# Substitutions in a minibinder against acyl carrier protein

The target was a bacterial acyl carrier protein.

Target sequence: MDSIFNKVRSIVAEQLGVDEEEITPNTSFEDLNADSLDIVELIMALEEEFDIEIPDEDAEKLTTVGAAVEYIREHIK

Starting binder sequence: SERALREIRREFLVQVFDRFADKDPHIIARILIRLLRRARPGVDVEATVREVLREEGTEEDFADPEDLDDLISLYRGYIEAVEAELARQ

A model of the two together, with the target as the first chain:
Amino acid sequence: MDSIFNKVRSIVAEQLGVDEEEITPNTSFEDLNADSLDIVELIMALEEEFDIEIPDEDAEKLTTVGAAVEYIREHIK
Amino acid sequence: SERALREIRREFLVQVFDRFADKDPHIIARILIRLLRRARPGVDVEATVREVLREEGTEEDFADPEDLDDLISLYRGYIEAVEAELARQ
């Protein structure tokens, strides 16, 4: 596990009220019962933590924790 | 503080999702992300809301004047809360 994954996992766990142990790269936000408000909060929290912008088109594709981590890895400065 | 700003944002999101529970939540989420990205002190609230709805192609979803007025009012309240919080710093 790398530091980006650990930070994303921590954010997801806090926002969705789940244990970090439940989260793997293949875990989907739907599996964690994220509703649309949760998704808005997650997107904003990730943008703030990593100082990036996630366009709507890209955000729609970030359905798993791993996909979010890979996106962030490709776009952090 | 960054914590206070995040709490103000959370309250705004709750208010909008509660008010527009009759609408598609995916549409509401896309509108909110765009509004949050444009949020800054002094922003023209009504113009910003109208521009976001046009960009998302959702003007028909808010064709009812009460819906549009309520969205504008909620965003104004959010902007004012952000302005007040930043003034304390």

All structures and binding outcomes were in silico predictions, based on a model's assessment of the interface rather than on measurement.

## Step 1: p.Phe17Thr + p.Ile33Tyr

Phe17, in binder helix 1, lay against target Ser36, Leu37 and Val40, while Ile33, in helix 2, touched target Val40 and Ile43. Replacing both was predicted to weaken binding severely, and the starting design remained the parent sequence. The variant could not be placed reliably on the target. Threonine may have left a gap, or tyrosine may have crowded the hydrophobic patch, but the effects could not be separated.

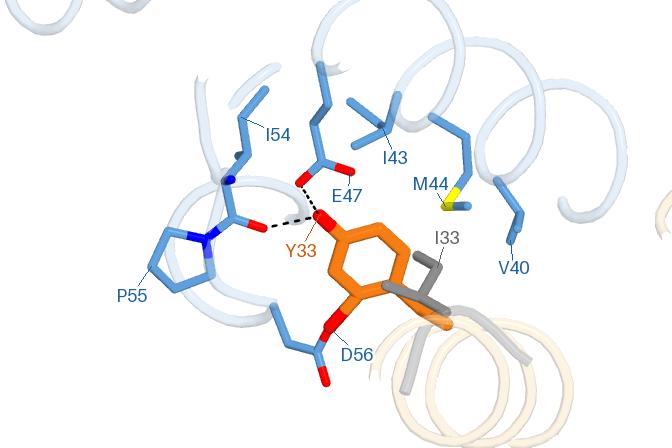
Close-up of p.Ile33Tyr, with the old side chain in gray, the new one in orange, and target residues including Val40, Ile43 and Met44 in blue. Dashes in these pictures mark polar contacts in a single prediction; only those that persist from model to model count as bonds in the text.

## Step 2: p.Ile33Arg

Binder Ile33, the neighbor of target Val40 and Ile43, was changed to arginine. Predicted binding was essentially unchanged, and the substitution was not kept. Arg33 still touched Val40 but traded Ile43 for a salt bridge to target Asp56, and binder Arg30 paired with target Glu60. The new charge pairs may have offset the lost hydrophobic contact.

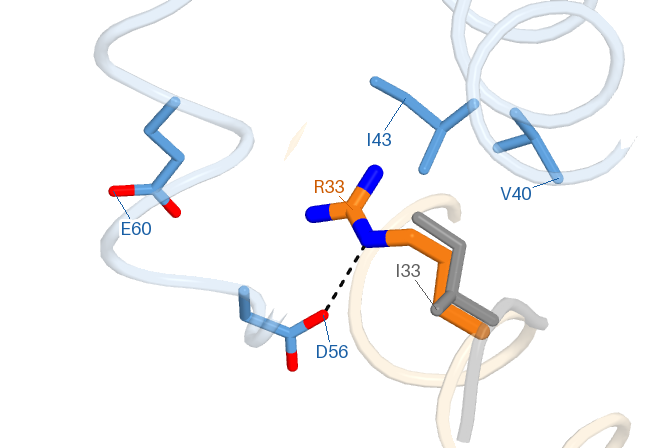
The p.Ile33Arg substitution with target Val40, Ile43, Asp56 and Glu60.

## Step 3: p.Pro25Leu

Leucine replaced Pro25, a residue of binder helix 2 that only grazed target Ser36. The variant was expected to be a weaker binder and was set aside. Leu25 made the same marginal contact, while binder Arg10 gained a salt bridge to target Asp38 and binder Val14 met target Leu37. These contacts did not explain the decline.

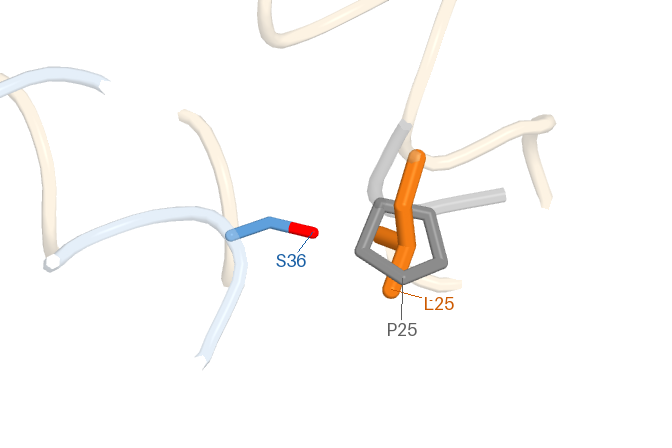
The p.Pro25Leu substitution beside target Ser36.

## Step 4: p.Arg37Val

Arg37, in binder helix 2, formed salt bridges with target Glu47 and Asp56 and a hydrogen bond to the backbone of target Ile54. Valine here was expected to hurt binding greatly, so the parent sequence stood. No dependable bound arrangement emerged, probably because a short, nonpolar side chain could neither pair with the acids nor donate that hydrogen bond.

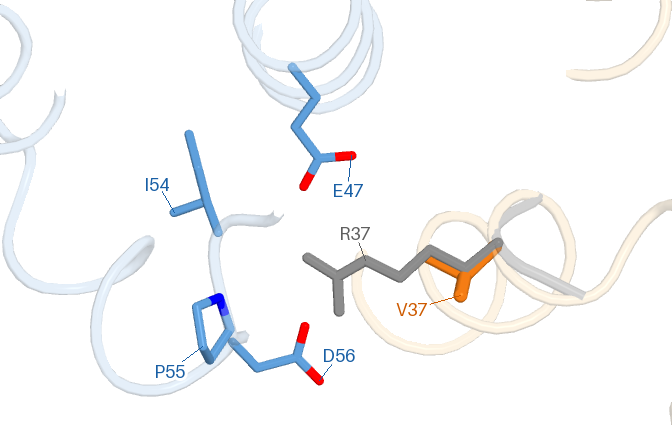
The p.Arg37Val variant laid onto the parent's pose, with target Glu47, Ile54, Pro55 and Asp56.

## Step 5: p.Arg6Tyr

In binder helix 1, Arg6 made only slight contact with target Glu48. Tyrosine in its place was expected neither to help nor to hurt, and was not carried forward. Tyr6 rested against target Glu41 and hydrogen-bonded to it, suggesting a peripheral position where partners could be exchanged with little consequence.

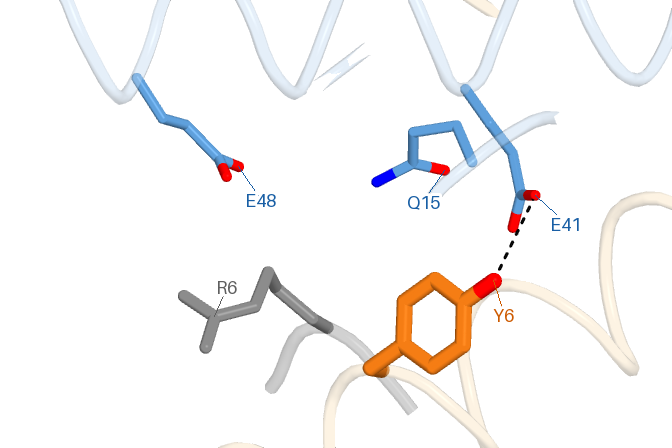
The p.Arg6Tyr substitution with target Gln15, Glu41 and Glu48.

## Step 6: p.Arg9Asn + p.Ile33Met

Arg9, in binder helix 1, leaned on target Met44 and formed a salt bridge with target Glu48; binder Ile33 covered target Val40 and Ile43. Together, the substitutions were predicted to diminish binding, and neither was kept. Asn9 lost the salt bridge and scarcely reached Met44, whereas Met33 retained the isoleucine's partners and added Met44. Binder Glu2 also came close to target Glu48. Exchanging attraction for repulsion at Glu48 was a plausible cause, although neither substitution was tested alone.

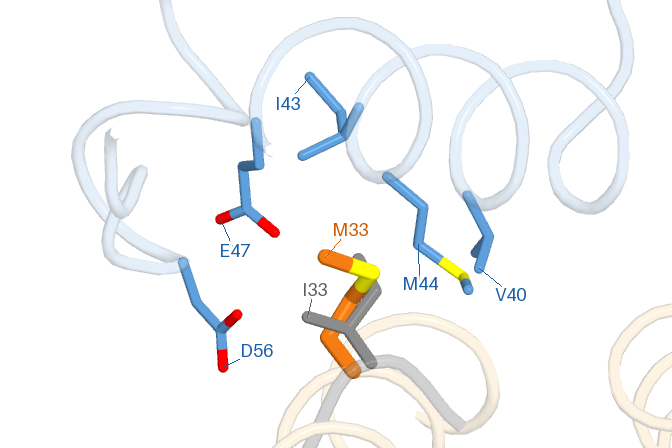
The p.Ile33Met substitution among target residues including Val40, Ile43 and Met44.

## Step 7: p.Phe17Tyr

This step added a hydroxyl to binder Phe17, whose ring contacted target Ser36, Leu37 and Val40. The variant was expected to bind about as well as the parent sequence, which was retained. Tyr17 stayed against Ser36 and Leu37 and hydrogen-bonded to Ser36, but lost Val40. The polar gain and the nonpolar loss may have cancelled.

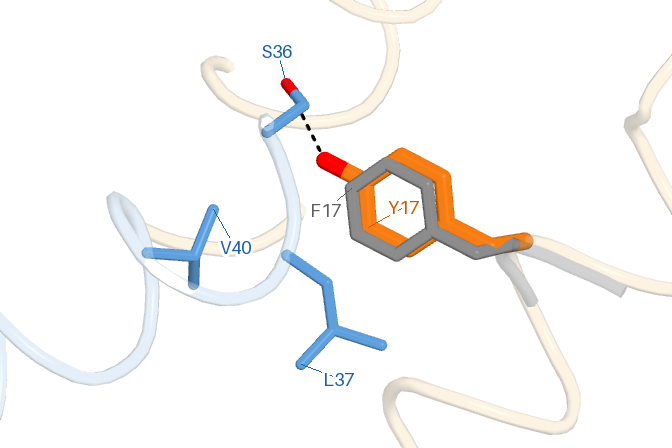
The p.Phe17Tyr substitution with target Ser36, Leu37 and Val40.

## Step 8: p.Leu13Ala

Leu13, in binder helix 1, nestled among target Leu37, Val40 and Glu41. Shortening it to alanine was predicted to weaken binding, so leucine stayed. Ala13 merely brushed Leu37 and Glu41, and binder Arg10 no longer rested on Glu41. Binder Leu32 picked up a contact with Val40, but this apparently did not make up for the underfilled site.

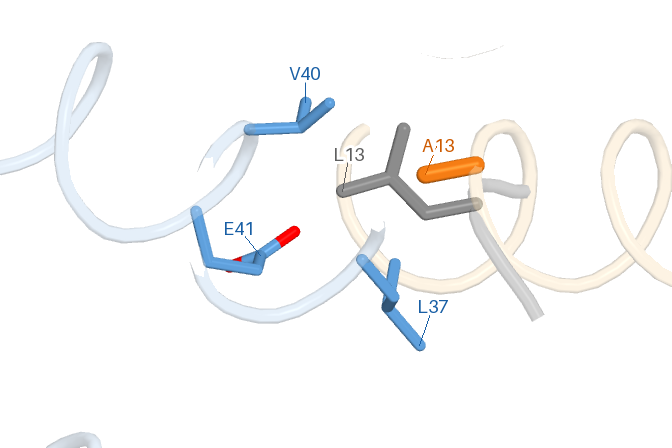
The p.Leu13Ala substitution with target Leu37, Val40 and Glu41.

## Step 9: p.Leu13Tyr

The same binder leucine, in contact with target Leu37, Val40 and Glu41, became tyrosine. The result was expected to be a much weaker binder and was discarded. Its position on the target was uncertain, so no new contacts could be assigned. The rigid ring was perhaps too large for the site, and burying its hydroxyl may have added a cost.

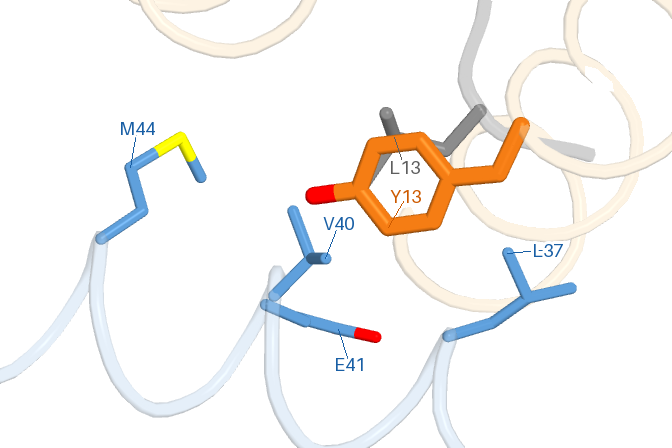
The p.Leu13Tyr substitution with target Leu37, Val40, Glu41 and Met44.

## Step 10: p.Leu36Val

Leu36, in binder helix 2, sat against target Met44. Changing it to valine was expected to hurt binding, and the parent sequence was unchanged. Val36 still touched Met44, so the contacts offered no clear explanation. A shorter, β-branched residue may have fitted less closely or suited the helix less well.

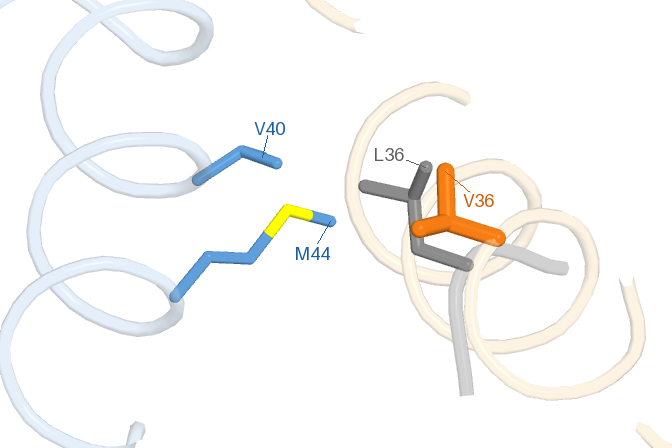
The p.Leu36Val substitution with target Val40 and Met44.

## Step 11: p.Leu5Phe + p.Pro25Asp

Leu5, in binder helix 1, had no consistent target contact, and binder Pro25 lightly touched target Ser36. This pair of substitutions was predicted to strengthen binding, and the variant became the parent sequence. Phe5 also lacked a steady partner, but Asp25 settled against Ser36 and hydrogen-bonded to it. A carboxylate suits a serine partner, making this bond a plausible contributor, although a role for Phe5 could not be excluded. Binder Arg10 and Val14 gained contacts with target Asp38 and Leu37, respectively, but these had also appeared in step 3 and were unlikely to explain the gain alone.

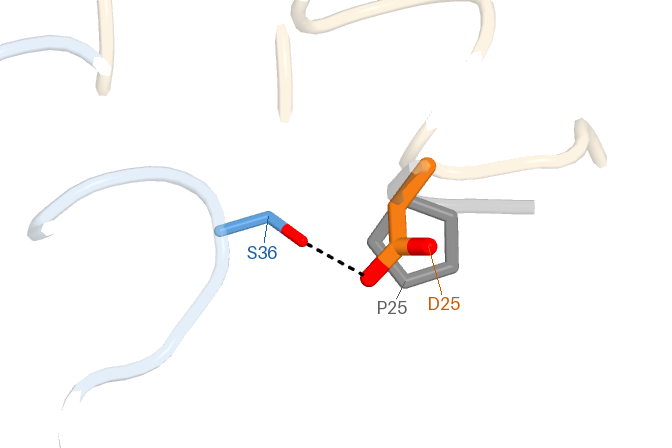
The p.Pro25Asp substitution beside target Ser36.

## Step 12: p.Phe17Leu + p.Arg37Val

In the new parent sequence, binder Phe17 covered target Ser36, Leu37 and Val40, and binder Arg37 engaged target Glu47 and the Ile54 backbone. Substituting both was predicted to diminish binding sharply, and the variant was dropped. No trustworthy complex was obtained. Because p.Arg37Val alone had behaved similarly in step 4, it was probably sufficient here, leaving the effect of Leu17 unknown.

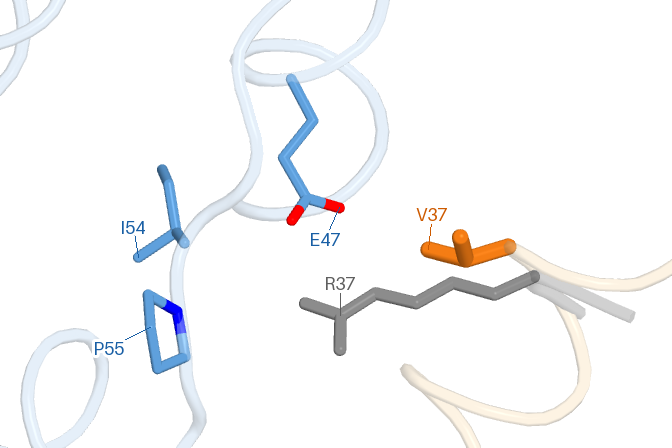
The p.Arg37Val substitution with target Glu47, Ile54 and Pro55.

## Step 13: p.Arg10Lys + p.Arg30Lys

Arg10, in binder helix 1, lay along target Leu37 and Glu41 and formed salt bridges with target Asp38 and Glu41. Arg30, in helix 2, touched target Asp56. Lysine at both positions left predicted binding about level, and the arginines were retained. Lys10 lost its salt bridges and kept only a contact with Glu41, while Lys30 stayed on Asp56 and paired with target Glu60. Preserving positive charge near this acidic surface may have mattered more than the exact pairings.

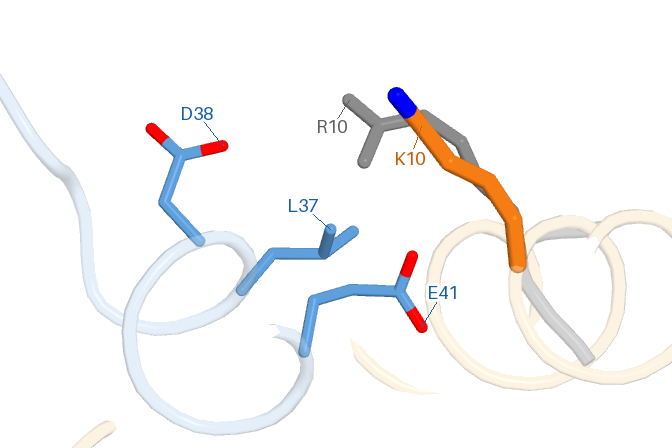
The p.Arg10Lys substitution with target Leu37, Asp38 and Glu41.

## Step 14: p.Arg34His

Arg34, in binder helix 2, formed a salt bridge with target Asp56. The histidine variant was expected to be a stronger binder and was adopted as the parent sequence. His34 pressed against Asp56 and hydrogen-bonded to it, while binder Arg10 lost its bridge to target Asp38. The compact ring may have fitted better than a long, flexible arginine, though the contacts did not fully account for the gain.

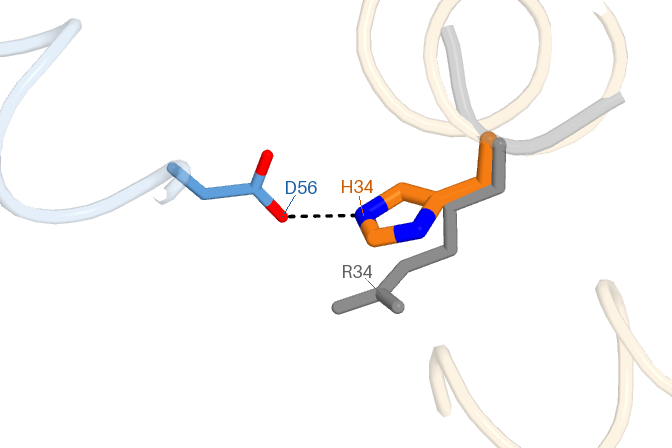
The p.Arg34His substitution beside target Asp56.

## Step 15: p.Leu13Phe

Phenylalanine replaced binder Leu13, which still sat among target Leu37, Val40 and Glu41. The substitution was predicted to weaken binding greatly and was rejected. As with tyrosine, the binder had no reliable placement. Since phenylalanine lacks a hydroxyl, ring size or shape was the likelier problem in both cases. Together with the alanine result, this suggested a site sized for leucine.

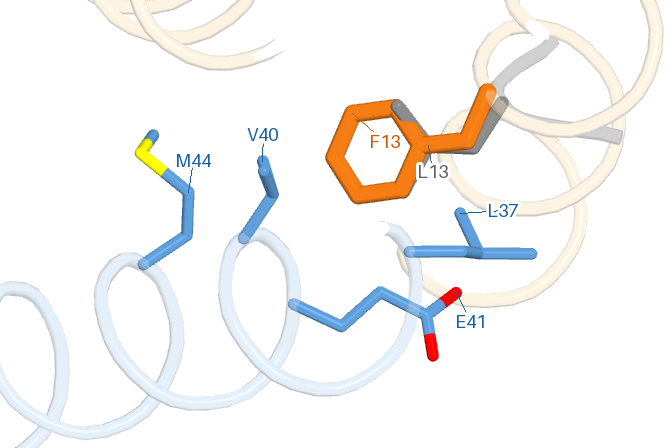
The p.Leu13Phe substitution with target Leu37, Val40, Glu41 and Met44.

## Step 16: p.Glu56Leu

Glu56, in binder helix 3, held its negative charge close to that of target Asp56. Replacing it with leucine was predicted to boost binding, and the substitution was carried forward. Leu56 hardly contacted the aspartate, so relief of repulsion was a likelier reason than new packing. Binder Arg30 gained a salt bridge to target Asp56, while binder Arg9 lost its contact with target Met44.

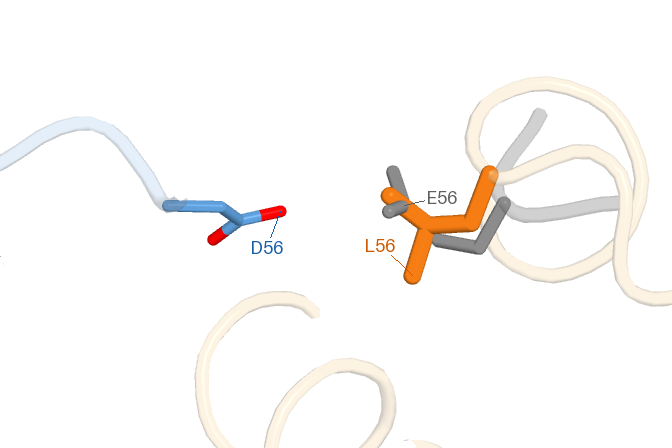
The binder's p.Glu56Leu substitution beside target Asp56.

## Combined substitutions: p.Leu5Phe + p.Pro25Asp + p.Arg34His + p.Glu56Leu

The best design overall carried the substitutions from steps 11, 14 and 16. It was expected to be a much stronger binder than the starting design, and its interface was modelled with confidence.

Final binder sequence: SERAFREIRREFLVQVFDRFADKDDHIIARILIHLLRRARPGVDVEATVREVLRELGTEEDFADPEDLDDLISLYRGYIEAVEAELARQ

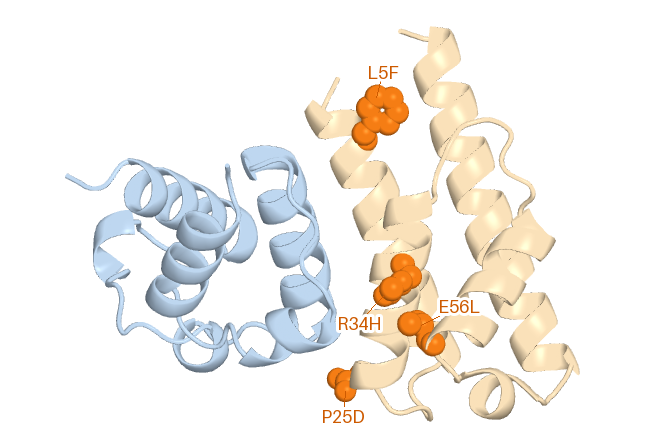
The whole final complex, with the target in pale blue, the binder in pale orange, and side chains that differ from the start as orange spheres.

The predictions favored a closely fitted hydrophobic center, with binder Leu13, Val14, Phe17, Ile33 and Leu36 covering target Leu37, Val40, Ile43 and Met44. Leucine was preferred at binder positions 13 and 36, whereas position 17 tolerated tyrosine and position 33 tolerated arginine.

Around that center, they favored basic and hydrogen-bonding side chains facing the target's acids. Binder Arg37 was the clearest case, engaging target Glu47, Glu53 and the Ile54 backbone in the final design. Binder Arg6, Arg9, Arg10 and Arg30 supplied further salt bridges, although position 6 accepted tyrosine and the last two jointly accepted lysine. Histidine was preferred at binder position 34, opposite target Asp56. Binder Asp25, tested only alongside Phe5, provided a hydrogen bond to target Ser36.

The changes to avoid, according to the predictions, were alanine or an aromatic ring at binder position 13, valine at 36 or 37, leucine at 25, and a negative charge beside target Asp56.